Nanobody mutations against an AbiEii/AbiGii family toxin

The target is a nucleotidyl transferase AbiEii/AbiGii toxin family protein from Bacillota.

Target sequence: MKVQSIERTLADKIFAICDYYLQDNITRHSRHLYDIYKLLPLVPLDDTFKNLILEVRNIRATSPICPSANPNISISKLLRQIVEKQSYKTDYDTLTIGLLDEKIPYNTAITALLEIIKSNIFE

Starting nanobody (VHH), numbered sequentially along the chain: QVQLQESGGGLVQAGGSLRLSCAASGSGFTVYGFGWYRQAPGKEREQVAGIYKNGIINYADSVKGRFTISRDNDTVYLQMNSLKPEDTAVYYCAAVVTDYSHPYEDTAYWGQGTQVTVSS

Folding the sequences together gives this model.
Amino acid sequence: MKVQSIERTLADKIFAICDYYLQDNITRHSRHLYDIYKLLPLVPLDDTFKNLILEVRNIRATSPICPSANPNISISKLLRQIVEKQSYKTDYDTLTIGLLDEKIPYNTAITALLEIIKSNIFE
Amino acid sequence: QVQLQESGGGLVQAGGSLRLSCAASGSGFTVYGFGWYRQAPGKEREQVAGIYKNGIINYADSVKGRFTISRDNDTVYLQMNSLKPEDTAVYYCAAVVTDYSHPYEDTAYWGQGTQVTVSS
């Protein structure tokens, strides 16, 4: 059950947005930013979630398709770079926004990453 | 569809150096990243180094300052200096290729592995 939980879904999307950033494979993936924004209020960023993140990292640490799960890569640092470089903005403004029923602008959606960074839940 | 060919392994004395290489070949592919992994007997496989398309490089703490990963098109290298007996393992290269739009559908290709043995 917990592997398929809303908490696990949030964790998976945070890893995914970092992995696509590492792989310079942004096109069509900025929807994860919107999904993180919608999921974050539903998930307490507490010790239980931190333990889930550690579990996911242990499972995926040797998977080439999830490089951000490697413990030697800082998720917080990748998220800061994504925010500062606006890596997903063009894809979000041109593709993702058109798929949304509620038009959440990029600048609003990106605040979810800032909240995750401030929480230190990944470090 | 994509084949990875490793070379450069062998037997070396402690303090020595080896250079591993891995060439990706095939048709109609894009490599989004390369990694070097190793597995010693009785231990879990671990990532030694990664090089990603956005220019980021990472290393395991145990090899920082001694190993250098680099990439030339579809070939990835691992320069291993100041080798220690603890570095003895089978070394594998891996590449992430094809459409990365769905993390569960992306494909990792693995090389066959090359033995590195560091004697005292």

All structures and binding effects here are computed estimates that await experimental confirmation.

1. The predicted effect of K53T with N54V on binding is strongly detrimental. In the starting binder's CDR2, Lys53 and Asn54 both form backbone hydrogen bonds with target Leu22. Lys53 also rests against target Gln23 and Asp24, while Asn54 hydrogen-bonds to the backbone of target Tyr21. The mutant cannot be placed reliably on the target, and neither mutation can be blamed alone. The starting design remains the parent sequence.

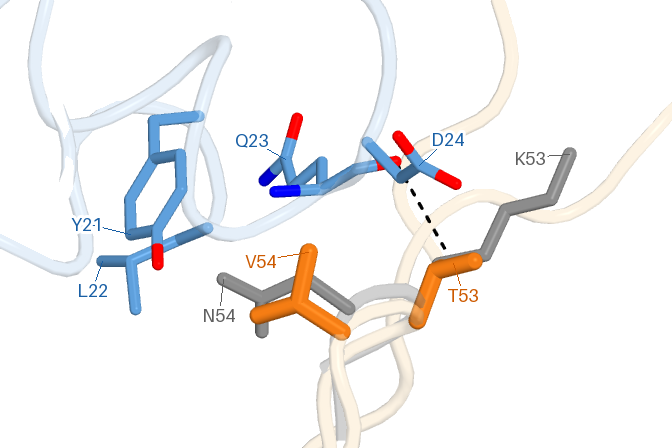
K53T and N54V near target Tyr21, Leu22, Gln23 and Asp24, with old side chains in gray, new ones in orange and target residues in blue. Here and below, any dashes link polar atoms that lie close in one sampled model; the description keeps to bonds found in a majority of the models.

2. Our model estimates that Y100R boosts binding. Neither tyrosine nor arginine at this CDR3 position makes lasting contact with the target, so the contacts do not explain the gain. Y100R joins the parent sequence.

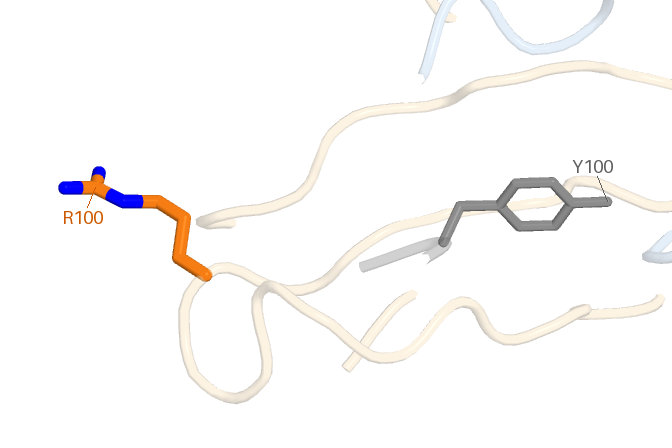
Y100R, with the old binder laid onto the new pose and no target residue near enough to be drawn.

3. Relative to the parent sequence, A108K is likely very detrimental to binding. Ala108 in the binder's CDR3 sits against target Pro64, and with lysine there no convincing complex emerges. A long, charged side chain is probably a poor replacement for a methyl group beside the nonpolar proline ring. Alanine stays.

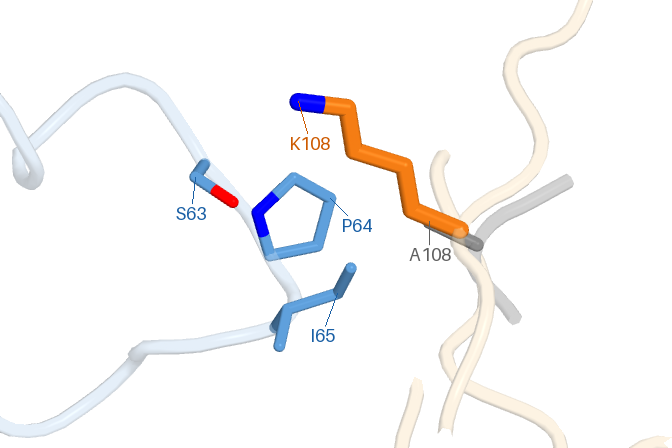
A108K beside target Ser63, Pro64 and Ile65.

4. With Y52R and N58D, the binder is expected to bind much less tightly. In its CDR2, Tyr52 covers a hydrophobic patch of target Leu22, Pro67 and Ile73, and Asn58 also touches that isoleucine. The mutant has no dependable binding orientation. Losing the aromatic ring and bringing charges to a nonpolar patch could both contribute. Neither mutation is kept.

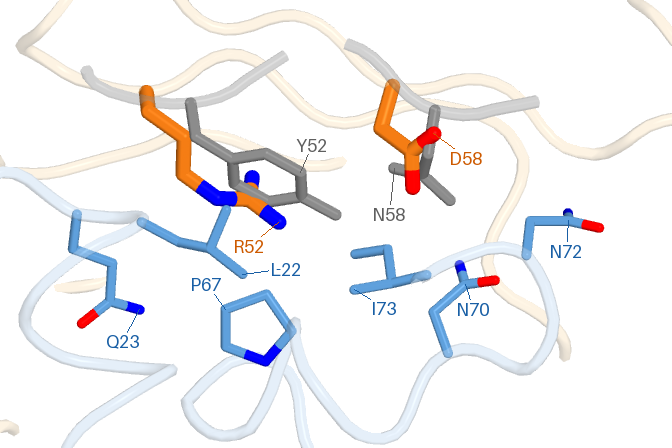
Y52R and N58D with nearby target residues, including Leu22, Pro67 and Ile73.

5. Combining Y32F, N54L and N58S makes the binder's predicted hold much looser. In CDR1, Phe32 keeps the tyrosine's contacts with target Gln23 and Asn25, and in CDR2, Ser58 still touches target Ile73. Binder Leu54 reaches target Asp24 but lacks the asparagine's hydrogen bond to target Tyr21. Nearby, binder Lys53 loses its backbone bond to target Leu22 and binder Tyr52 leaves target Ile73, although binder Tyr59 gains a backbone hydrogen bond to target Asn72. CDR2 appears less well seated, and the set is dropped.

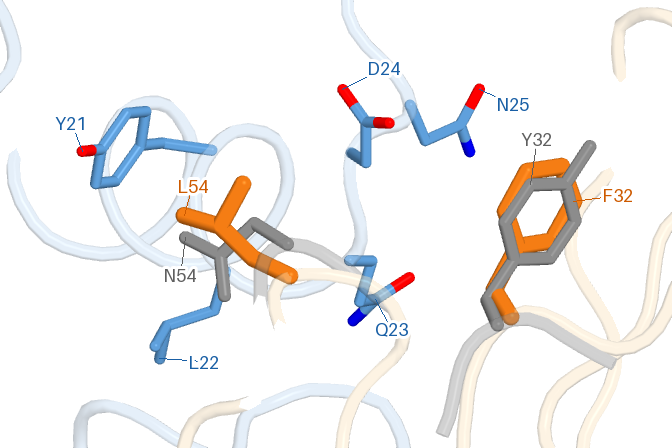
N54L and Y32F along the target stretch from Tyr21 to Asn25.

6. For the N54F mutant, computed affinity falls sharply relative to the parent sequence. Phenylalanine cannot reproduce the side-chain hydrogen bond from binder Asn54 to the backbone of target Tyr21, and its ring may be too bulky so close to target Leu22. Crowding is only an inference, since the mutant yields no trustworthy bound structure. The parent sequence is unchanged.

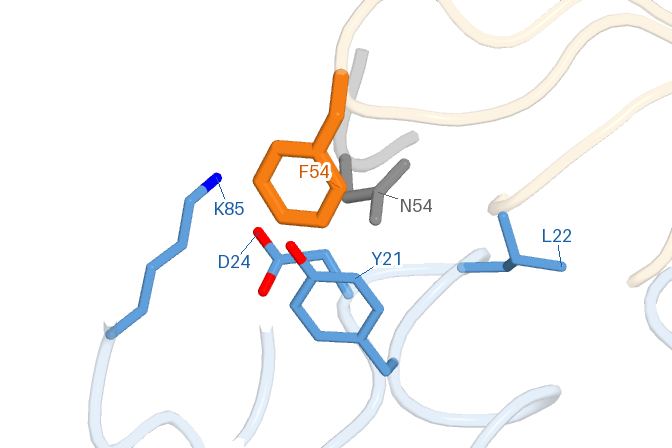
N54F near target Tyr21, Leu22, Asp24 and Lys85.

7. The modelled effect of K53F on binding is strongly detrimental. Binder Lys53 lies along target Gln23 and Asp24, whereas the phenylalanine mutant finds no well-defined position on the target. The flexible, positive lysine plausibly suits this polar, acidic edge better than a rigid hydrophobic ring does. Lysine is retained.

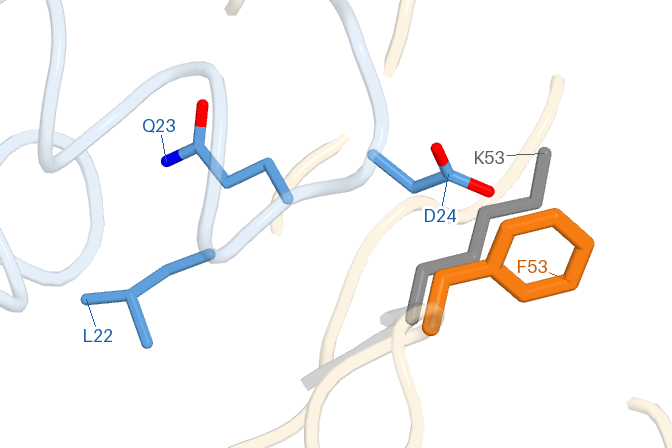
K53F beside target Leu22, Gln23 and Asp24.

8. Our model estimates that Y52W, K53A and A108W together greatly diminish binding. Binder Trp52 still meets target Leu22 and Pro67 but misses Ile73. Binder Ala53 preserves the backbone bond to target Leu22 yet no longer reaches Asp24. In CDR3, Trp108 touches target Ile65 as well as Pro64. That added contact may fail to offset the CDR2 losses, or the large ring may carry its own cost. All three mutations are discarded.

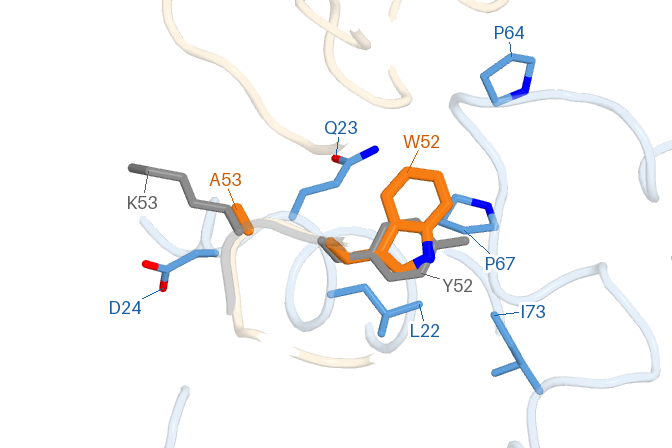
Y52W and K53A among target Leu22, Gln23, Asp24, Pro64, Pro67 and Ile73.

9. K53L is likely detrimental to binding, relative to the parent sequence. Binder Leu53 maintains the backbone bond to target Leu22 and the contact with Asp24, but loses touch with Gln23. The penalty is milder than with phenylalanine. Even so, an aliphatic chain alone seems insufficient, which suggests that lysine's reach or charge matters. The mutation is not adopted.

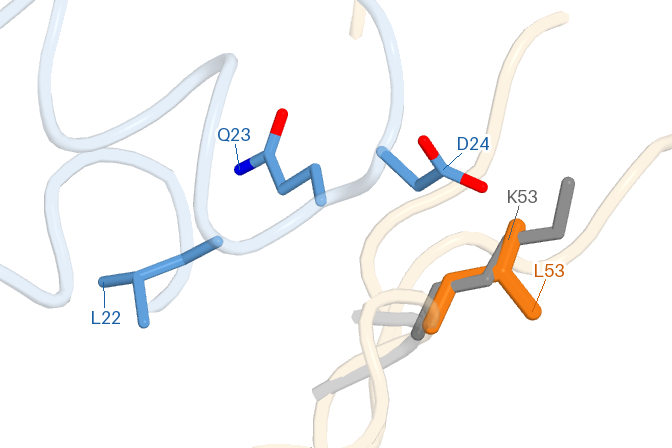
K53L next to target Leu22, Gln23 and Asp24.

10. With D106S, the binder is expected to bind more tightly. In its CDR3, Asp106 hydrogen-bonds to target Asn25, whereas Ser106 bonds to target Gln23. Binder Tyr104 also comes to rest against target Thr27. A small, neutral hydroxyl side chain may let the loop settle more comfortably while still offering a polar partner. D106S is carried forward.

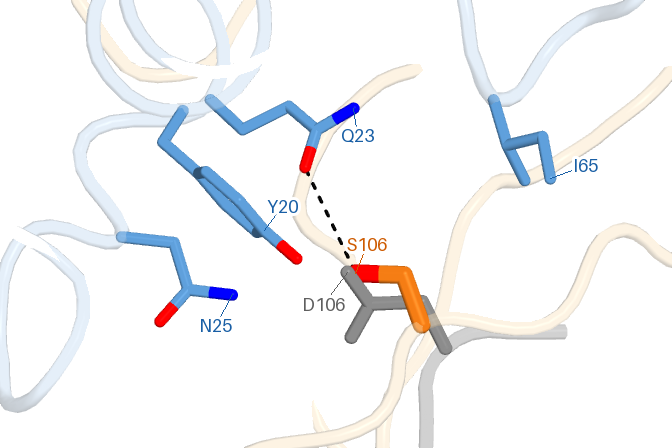
D106S with target Tyr20, Gln23, Asn25 and Ile65.

11. Pairing G33N with N54V makes the binder's predicted hold tighter. In CDR1, Gly33 has no persistent target contact, but Asn33 reaches target Gln23. Binder Val54 gives up the hydrogen bond to target Tyr21 while still touching Tyr21 and Leu22 and keeping the backbone bond to Leu22. The asparagine's side-chain bond is therefore dispensable in this setting. This casts suspicion on K53T in the first mutant, although the backgrounds differ. Both mutations enter the parent sequence, with their separate contributions unknown.

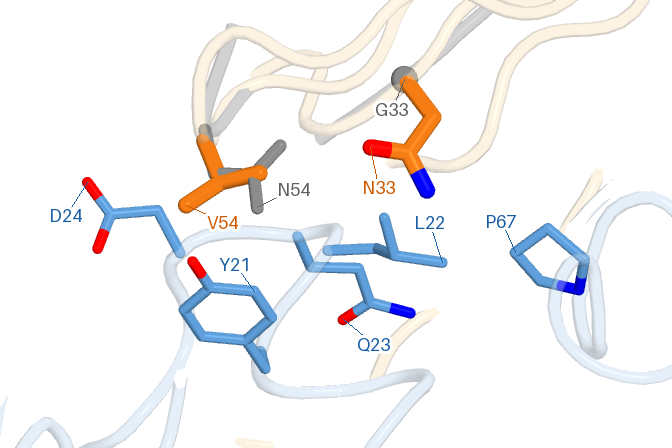
G33N and N54V near target Tyr21, Leu22, Gln23, Asp24 and Pro67.

12. For the Y32E mutant, predicted affinity falls steeply. Binder Tyr32 spans target Gln23 and Asn25, while glutamate touches only Gln23. Binder Val54 picks up contact with target Asp24 but loses its backbone bond to Leu22. A negative charge near the target's Asp24 may be unwelcome, and the disturbance appears to extend into CDR2. The parent sequence stands.

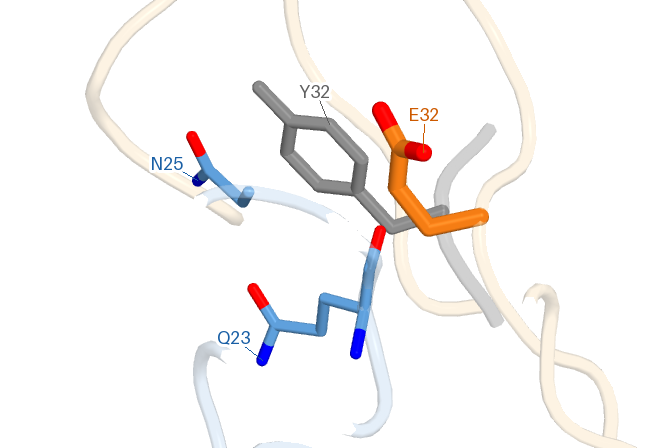
Y32E beside target Gln23 and Asn25.

13. The computed effect of N33H on binding is detrimental. Binder His33 keeps the contact with target Gln23 and adds Pro67. Binder Ala108 now touches target Ile65, and binder Val54 touches target Asp24, but its backbone bond to target Leu22 is again lost. The larger ring may nudge CDR2 out of alignment, at a cost the extra contacts do not repay. Asparagine is kept.

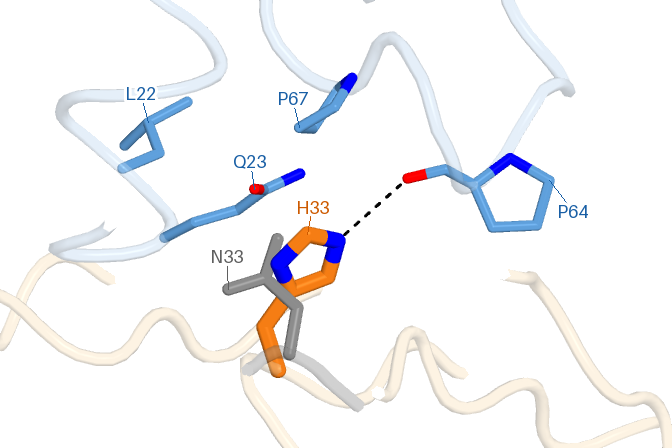
N33H among target Leu22, Gln23, Pro64 and Pro67.

14. Our model estimates that Y32R, N58S and T107S together boost binding. Binder Arg32 stays against target Gln23 and trades the tyrosine's Asn25 contact for hydrogen bonds to the backbone of target Gln23 and Asp24. Binder Val96 also gains contact with target Gln23. Like the residues they replace, binder Ser58 touches target Ile73 and binder Ser107 only grazes target Ile65. Arginine is well suited to donating hydrogen bonds to backbone carbonyls near an acidic residue, but its share of the gain is not isolated. All three mutations pass into the parent sequence.

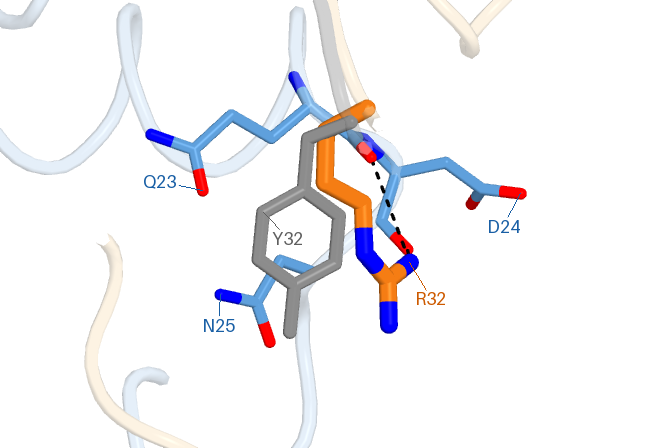
Y32R with target Gln23, Asp24 and Asn25.

15. Relative to the parent sequence, V54S is likely detrimental to binding. Binder Ser54 keeps the backbone pairing with target Leu22 and adds a hydrogen bond to that residue's backbone, but no longer touches target Tyr21. Binder Lys53 loses its own bond to Leu22, and framework Tyr37 parts from target Pro64. In CDR1, Arg32 gains contact with target Asn25, and Asn33 switches from touching target Gln23 to hydrogen-bonding with it. The new polar interactions seem not to compensate for the lost fit, and valine stays.

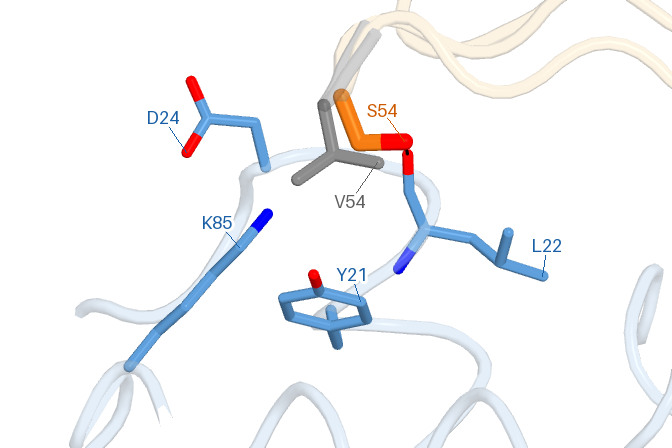
V54S near target Tyr21, Leu22, Asp24 and Lys85.

16. With V96R, Y104W and A108L, the binder is expected to bind far less tightly. In the parent's CDR3, Val96 meets target Gln23, Pro64 and Ile65, and Ala108 also lies against that proline. Binder Tyr104 rests on target Thr27 and Arg28 and makes a backbone hydrogen bond to His29. All three replacements are larger, and one brings charge to a mostly nonpolar spot, so crowding is plausible. The bound arrangement is too uncertain to identify a cause, and none is retained.

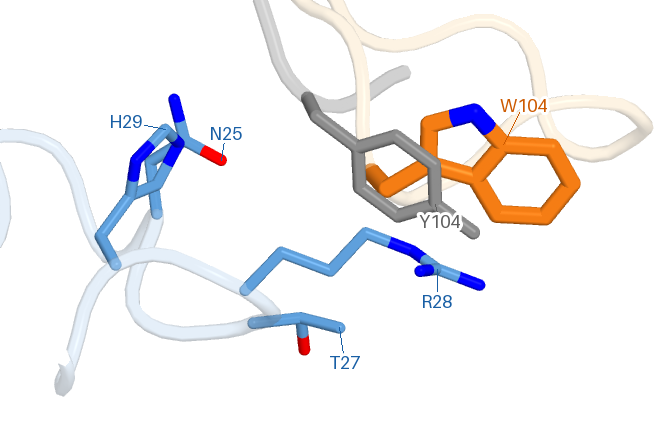
Y104W beside target Asn25, Thr27, Arg28 and His29.

17. Introducing Y52L and Y59L makes the binder's modelled hold much looser. Binder Leu52 touches target Leu22 and Pro67 but falls short of Ile73. Binder Leu59 forms a backbone hydrogen bond to target Asn72, which the tyrosine only brushes. In CDR1, Arg32 gains target Asn25, and Asn33 exchanges its packing against target Gln23 for hydrogen bonds to that residue and the target's Pro64 backbone. However, framework Gln47 leaves target Asn70, and binder Val54 leaves target Tyr21. Poorer coverage of the hydrophobic patch may outweigh the new bonds, though neither mutation is tested alone. The pair is dropped.

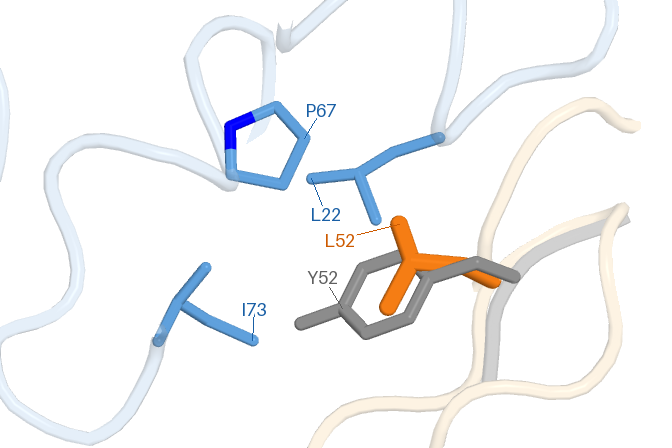
Y52L against target Leu22, Pro67 and Ile73.

The best design overall is mutant 14, which carries Y32R, G33N, N54V, N58S, Y100R, D106S and T107S and is predicted to bind far better than the starting nanobody.

Final sequence: QVQLQESGGGLVQAGGSLRLSCAASGSGFTVRNFGWYRQAPGKEREQVAGIYKVGIISYADSVKGRFTISRDNDTVYLQMNSLKPEDTAVYYCAAVVTDRSHPYESSAYWGQGTQVTVSS

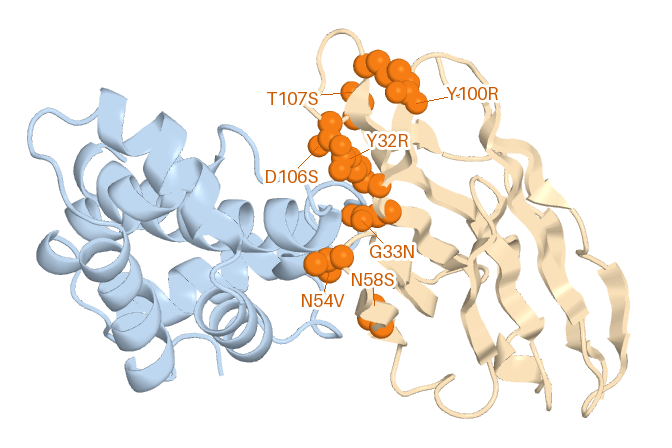
The whole final complex, with the target in pale blue, the binder in pale orange and side chains that differ from the start as orange spheres.

The predictions favor a binder that follows the target's Tyr21 to Asp24 stretch closely, with binder positions 53 and 54 both making backbone hydrogen bonds to target Leu22. Lysine does best at 53. Position 54 suits a compact side chain that still touches target Tyr21, such as valine or asparagine, while phenylalanine and serine fare worse. Around target Gln23, the favored binder residues are the hydrogen-bond donors Arg32, Asn33 and Ser106, although only the serine is introduced on its own. Binder Arg100 also helps, without any evident contact.

On the nonpolar surfaces, the predictions favor keeping binder Tyr52 across target Leu22, Pro67 and Ile73, though its replacements all come with other mutations. Target Pro64 is cradled by the binder's small Ala94, Val96 and Ala108 and its framework aromatics Tyr37 and Trp110, while binder Tyr104 extends the interface to target Thr27, Arg28 and His29. The binder changes to avoid are glutamate at 32, histidine at 33, hydrophobic replacements at 53, and bulk or charge facing target Pro64. Added contacts elsewhere do not rescue any mutant that loses a backbone bond to target Leu22.